# Substitutions in a minibinder against HmoB

The target is the heme-degrading monooxygenase HmoB from Streptomyces.

Target sequence: MSIVKINVLTVPAEQREVLEKRFASRAGVVENSDGFEWFELLRPVEGTDNYLVYTRWRDEDSFQAWMDGPMKQAHQGGGDRPRPAASDSTVWSFEVVQQTGPKTGA

Starting binder sequence: SAEAERRAAELLHRIQEYVLILLMKLPSNPSPAQIEYYREHVEEARREVEEFEGMSEAMRRELLELVEEAEELIREAAQ

A model of the two together, with the target as the first chain:
């Protein structure tokens, strides 16, 4: 069952353009990761002032492997330390229970 | 050299993914412990780039620019 992770970003108005430019420079970077399904950066329009980074993954294990993978090549193999758990309070987690898209022929 | 180029491309992709992870995590009001965790990993990434043998000058410059971007994100989060 696919899962969704949403990072909630509090971004000062004067930093919005810089943030979007930084993410645009990283377009396509995650697409080859095992279990990756979808990525969107959402600019707030109404209802919230926060950006949302929406990602969808095959399962929790594929997401966790991606979150931990880029840096495990350094010296972490012999002395791996856990990521501080309390720091993820601004990440919303969901299971996808229903999904419908447009009919694109693919 | 072809092997070194392949390893450099893999390193480039991994650091690009790490910068994306930082962009997602650091603006969400991280704890001091989380900032320190990410800072230490960025320091390791810089060392990995600086110690890499056989990469082209263009690739080294691109990798160092990514590391510098990660370092800037850490400094902004620590403000």
């Amino acid at each position: 069952m696919s899962i969704v992770k949403i990072n909630v970003l509090t971004v000062p108005a004067e930093q919005r353009e810089v943030l979007e430019k930084r993410f645009a420079s990283r377009a396509g970077v995650v697409e080859n990761s095992d279990g990756f399904e979808w990525f969107e950066l959402l600019r707030p329009v109404e209802g919230t002032d926060n950006y949302l980074v929406y990602t969808r993954w095959r399962d929790e294990d594929s997401f966790q492997a991606w979150m931990d993978g880029p840096m495990k090549q350094a010296h972490q193999g012999g002395g791996d330390r856990p990521r501080p758990a309390a720091s993820d309070s601004t990440v919303w987690s969901f299971e996808v229970v229903q999904q419908t898209g447009p009919k694109t022929g693919a | 050299s072809a092997e070194a180029e392949r390893r450099a491309a893999e390193l480039l992709h991994r650091i690009q993914e790490y910068v994306l992870i930082l962009l997602m995590k650091l603006p969400s009001n991280p704890s001091p412990a989380q900032i320190e965790y990410y800072r230490e990993h960025v320091e390791e990434a810089r060392r990995e780039v600086e110690e890499f043998e056989g990469m082209s000058e263009a690739m080294r410059r691109e990798l160092l620019e990514l590391v510098e971007e990660a370092e800037e994100l850490i400094r902004e989060a620590a403000q």

All structures and binding effects described here are computed, not measured.

## 1. L20V+Y37W

L20V+Y37W ranks worse than the starting design, which remains the template. In binder helix 1, Leu20 lies against target Phe23, Arg26, Val30 and Trp66, whereas the shorter valine reaches only Arg26. In helix 2, Trp37 leaves the tyrosine's site at target Arg81, Arg83 and Pro84 for Pro70 and Met71, and the binder shifts. Lost hydrophobic packing is a plausible cause, although neither substitution is tested alone.

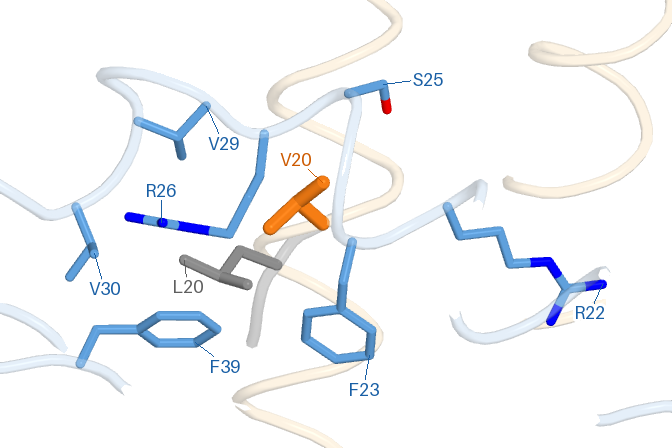
L20V, with the old side chain in gray, the new one in orange and target residues, including Phe23, Arg26 and Val30, in blue. These views use one predicted model apiece and draw its polar contacts as dashes; the text follows the consensus of the predictions, so the two can differ.

## 2. Y37G

Y37G is predicted to be harmless, but is not carried forward. Glycine gives up the ring's contacts with target Arg81, Arg83 and Pro84, and binder Glu40 loses its salt bridge to Arg81. This target loop therefore seems to contribute little to predicted binding.

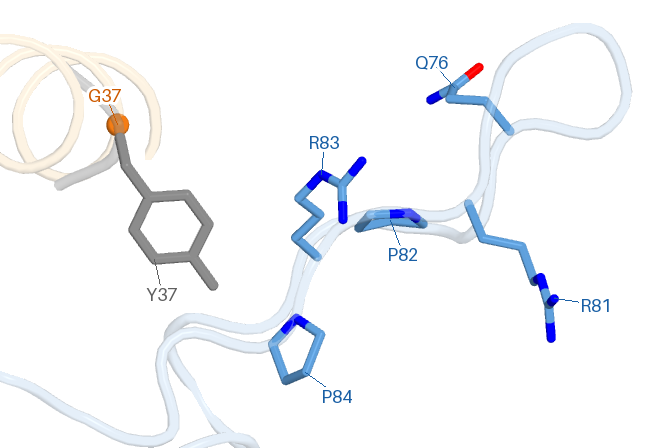
Y37G beside target Arg81, Arg83 and Pro84.

## 3. E17F+P27V

E17F+P27V is expected to hurt. Binder Glu17, in helix 1, hydrogen-bonds to target Ser33 and Trp66; phenylalanine cannot, and instead rests against Trp66, Met67, Pro70 and Met71. In the following binder loop, Val27 still touches target Leu9 but lacks proline's backbone hydrogen bond with Thr10. Either polar loss could outweigh the new packing.

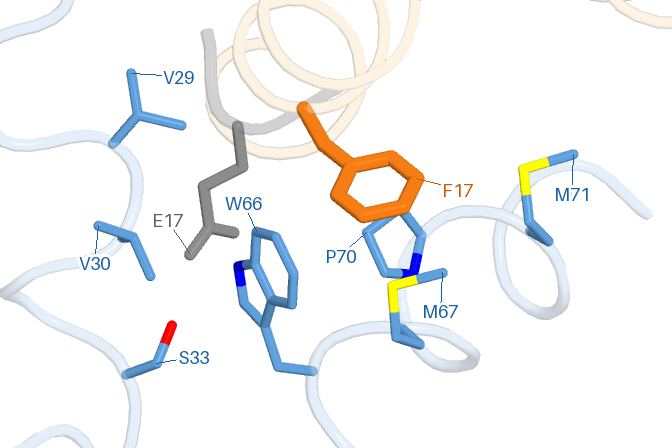
E17F with target Ser33, Trp66, Met67 and Pro70.

## 4. H13L

H13L ranks about level with the template, which is retained. Binder His13, in helix 1, touches target Val29, while leucine finds no lasting partner. The hydrogen bond from binder Glu17 to target Trp66 also disappears, suggesting that neither contact is essential.

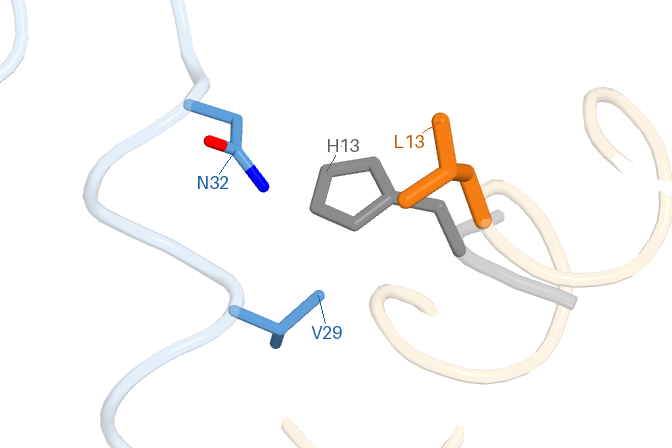
H13L near target Val29 and Asn32.

## 5. R14L+M24L+Y37F

The mutant R14L+M24L+Y37F ranks worse. In binder helix 1, Leu14 keeps target Pro70 but loses Gln73, and Leu24 retains methionine's partners, target Asn7, Phe23, Val53 and Trp66. Binder Phe37 moves to target Met71, and the binder loop loses its hydrogen bonds to target Thr10 and Thr90. A branched leucine may fit the methionine site less well, but its effect is not isolated.

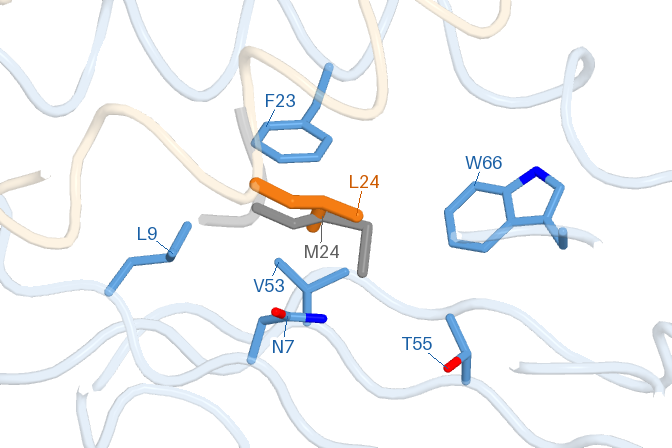
M24L among target Asn7, Phe23, Val53 and Trp66.

## 6. K25R

K25R is predicted to be helpful, and this mutant becomes the template. At the end of binder helix 1, arginine preserves lysine's contact with target Met67 and adds a hydrogen bond to Ser89. The reach and additional donors of its guanidinium group probably account for the gain, since the charge is unchanged.

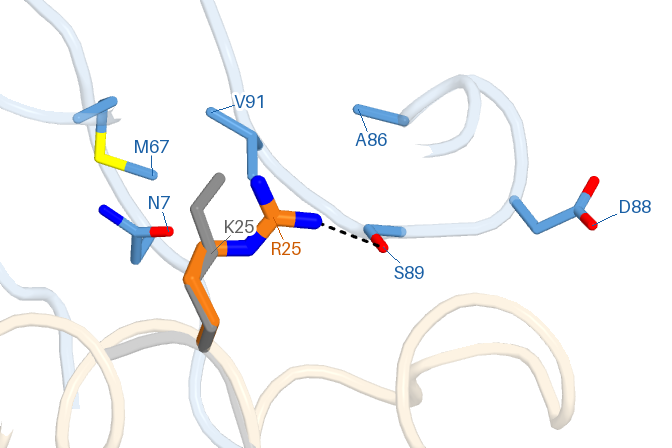
K25R with target Met67, Asp88 and Ser89.

## 7. I21P+L66P

I21P+L66P ranks far worse. Binder Ile21 sits against target Trp66, Met67 and Pro70, of which proline keeps only Met67. Binder position 66, in helix 3, merely grazes target Arg26 with either residue. Proline lacks the backbone amide hydrogen that a helix relies on, so distortion of either helix may compound the lost packing.

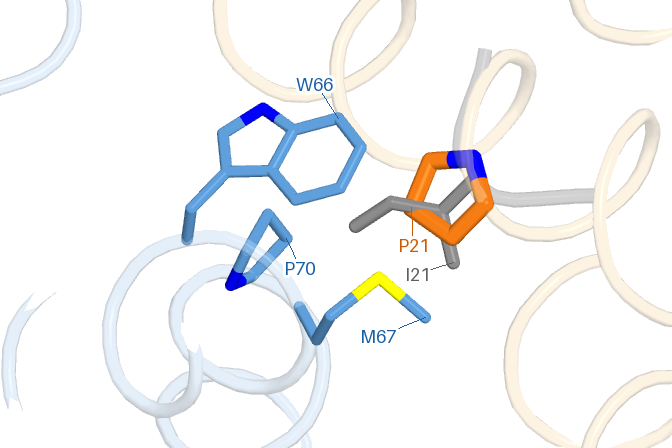
I21P against target Trp66, Met67 and Pro70.

## 8. L23A+M24F+E48D

L23A+M24F+E48D is predicted to be very harmful. The binder cannot be placed reliably, so only the old contacts offer clues. Alanine removes most of binder Leu23, which meets target Arg22 and Phe23, and a rigid ring may crowd the site of binder Met24. Binder Glu48, in helix 2, has no stable target contact and seems a less likely cause.

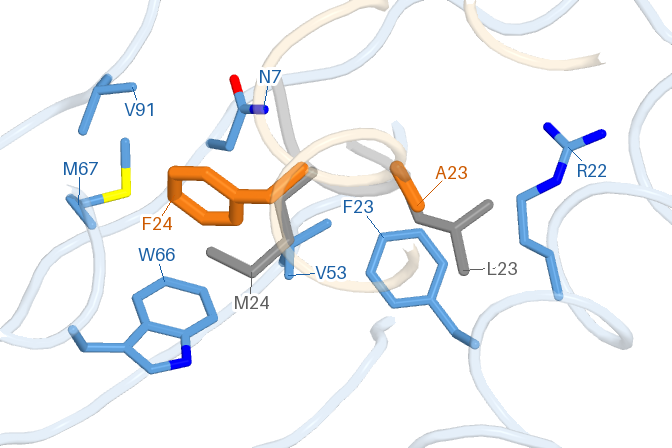
M24F and L23A with target Arg22, Phe23, Val53 and Trp66.

## 9. L22M+H41F+E44D

L22M+H41F+E44D ranks better, and all three substitutions enter the template. In binder helix 2, Phe41 extends histidine's contact with target Met71 to Ala74, Gly78 and Arg81. Binder Asp44 forms a salt bridge with target Arg81, where glutamate only brushed Ala74. Binder position 22 has no persistent target contact before or after. The helix 2 changes are the likelier source of the gain, though their shares are unresolved.

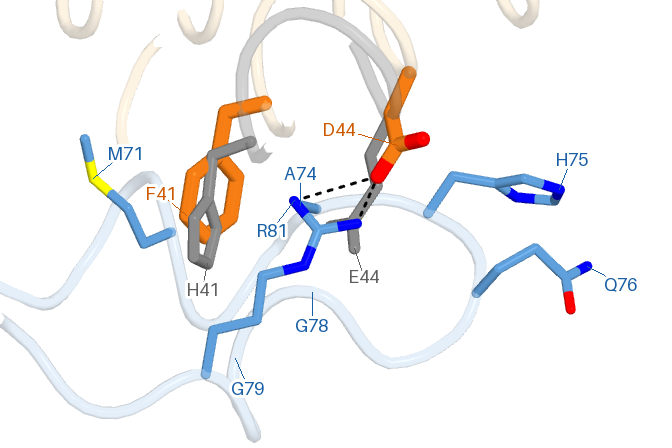
H41F and E44D near target Met71, Ala74, Gly78 and Arg81.

## 10. M24S+E69W

M24S+E69W is expected to hurt severely, and no trustworthy model of the complex emerges. Serine is probably too small and polar to replace binder Met24 against target Phe23, Val53 and Trp66. Tryptophan also removes the charge with which Glu69, in binder helix 3, pairs with target Arg26. Either loss may be responsible.

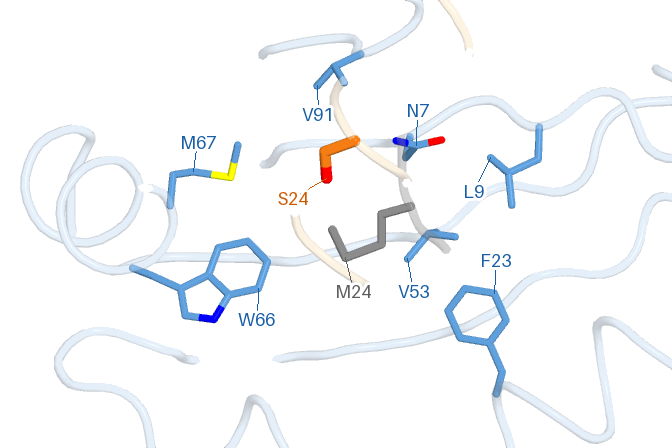
M24S among target Asn7, Phe23, Val53 and Trp66.

## 11. Y37E

On its own, Y37E ranks worse. In this template, binder Tyr37 touches target Met71, Pro82, Arg83 and Pro84; glutamate touches Met71 and Arg81 without forming a salt bridge. Because glycine is tolerated in an earlier template, the penalty may reflect a poorly paired charge more than the missing ring.

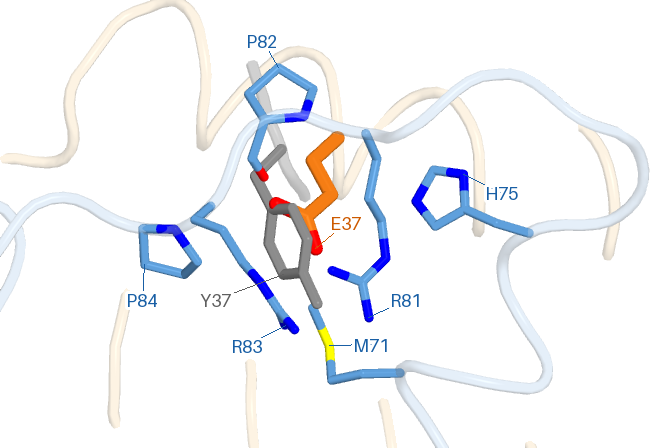
Y37E beside target Met71, Arg81, Arg83 and Pro84.

## 12. Y18L+D44E

Y18L+D44E is expected to help and becomes the template. Leu18, in binder helix 1, only skims target Pro70 and Met71, on which tyrosine rested. The restored binder Glu44 trades aspartate's salt bridge for contact with target Ala74 and Gln76 and hydrogen bonds to the backbone of His75 and Gln76. Glutamate lacked these bonds before mutant 9, so any benefit may depend on the surrounding substitutions.

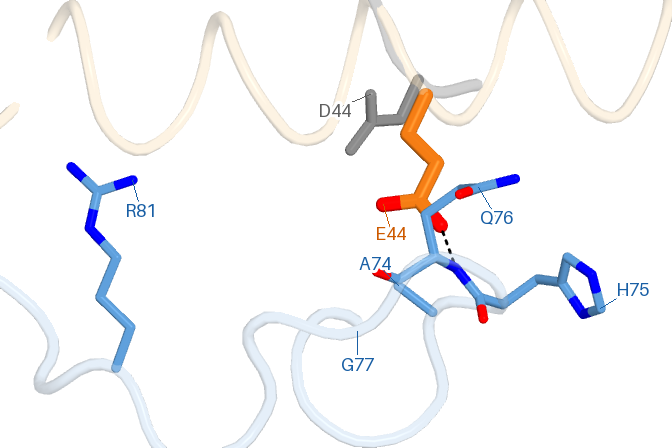
D44E with target Ala74, His75, Gln76 and Arg81.

## 13. S28V+E44F

The pair S28V+E44F is predicted to be harmful. Ser28, in the binder loop, hydrogen-bonds to the backbone of target Val8 and Thr10, whereas valine simply lies against Leu9 and Thr90. Binder Phe44 likewise stays beside target His75 and Gln76 without bonding to them. Both stretches of target backbone may prefer polar partners, though the two effects cannot be separated.

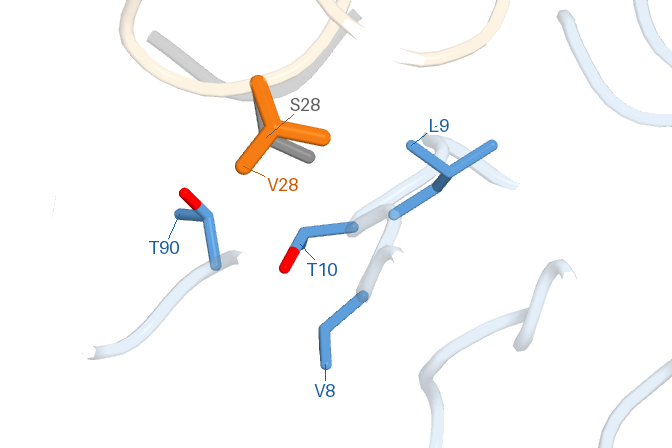
S28V beside target Val8, Leu9, Thr10 and Thr90.

## 14. R47Q

R47Q leaves the ranking about the same and is not adopted. Arg47, in binder helix 2, makes only marginal contact with target Gln76, and glutamine makes none consistently, as expected of a peripheral position.

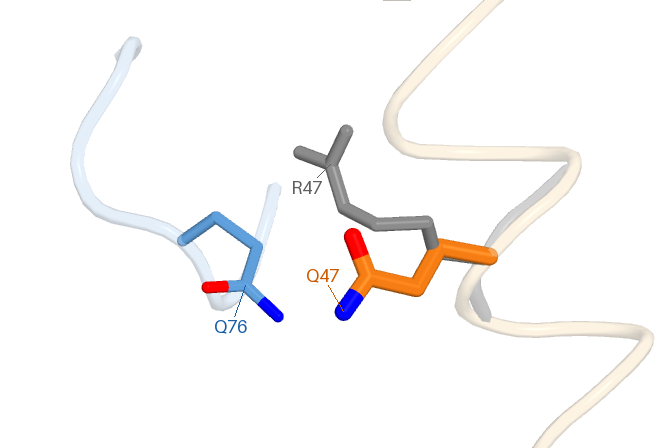
R47Q near target Gln76.

## 15. E17Q+M24D+E76D

With E17Q+M24D+E76D, the design ranks far worse. Binder Asp24 keeps target Asn7 and Val53 but loses Phe23 and Trp66. Binder Gln17 lacks glutamate's hydrogen bonds to target Ser33 and Trp66, and the shorter Asp76 in binder helix 3 loses the salt bridge to target Arg22. A charge in the largely hydrophobic methionine site is plausibly costly, but each substitution removes an interaction.

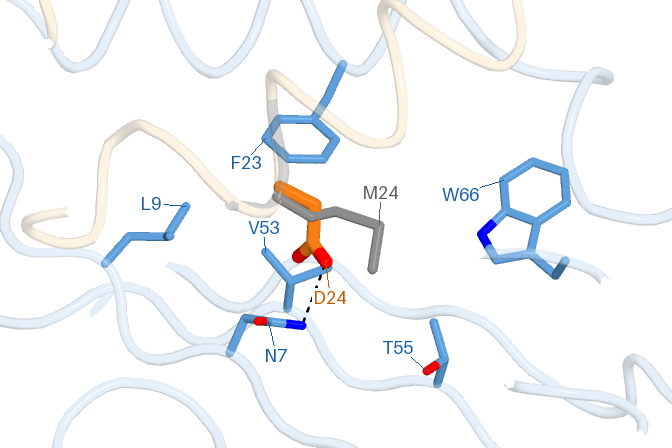
M24D among target Asn7, Phe23, Val53 and Trp66.

## 16. F41Y

F41Y is predicted to be harmless, and the template keeps phenylalanine. Binder Tyr41 retains target Met71 and Ala74, reaches Gly78 and hydrogen-bonds to Arg81. These additions bring no evident gain, consistent with the modest role of Arg81 suggested by Y37G.

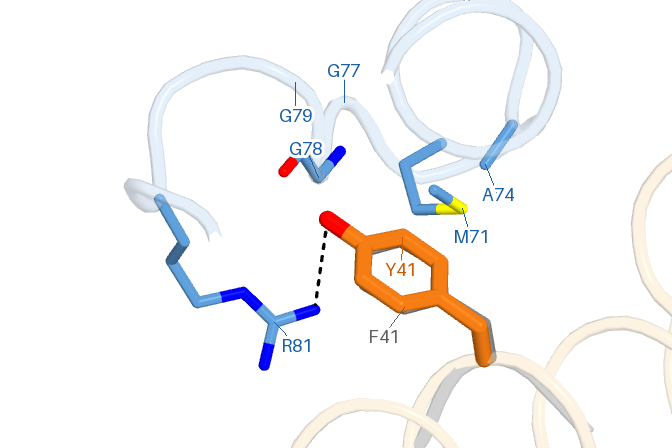
F41Y with target Met71, Ala74, Gly78 and Arg81.

## The resulting design and its interface

The best design is mutant 12, which carries Y18L+L22M+K25R+H41F relative to the start. It ranks far better than the starting design, and its interface is predicted with confidence.

Final binder sequence: SAEAERRAAELLHRIQELVLIMLMRLPSNPSPAQIEYYREFVEEARREVEEFEGMSEAMRRELLELVEEAEELIREAAQ

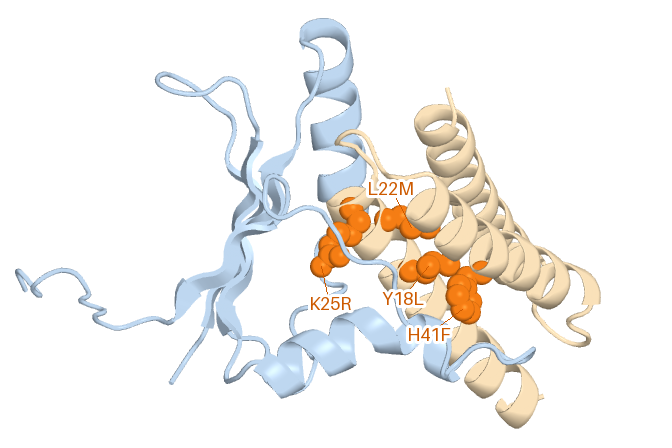
The final complex, with the target in pale blue, the binder in pale orange and side chains that differ from the start as orange spheres.

The predictions favor a hydrophobic face on binder helix 1, where Leu20, Ile21, Leu23 and Met24 cover the patch around target Phe23 and Trp66. Flexible, nonpolar methionine appears to suit position 24: every mutant replacing it ranks worse or far worse, although each carries other substitutions. Arginine at binder position 25 is the only gain isolated by a single substitution, yet in the final model it lacks the bond to target Ser89 and lies near the like charge of Arg83, so the reason is tentative.

Around this core, the favored binder has an aromatic ring at position 41 against target Met71 and Ala74, and hydrogen-bonding side chains at positions 17, 28 and 44. Its Glu69 and Glu76 pair with target Arg26 and Arg22, respectively. Binder positions 13 and 47 appear permissive, as does removal of the side chain at 37. The predictions argue against glutamate at 37 and, on the evidence of combined substitutions, against prolines within the helices, smaller or charged residues in the hydrophobic core, and nonpolar replacements for the hydrogen-bonding residues around it.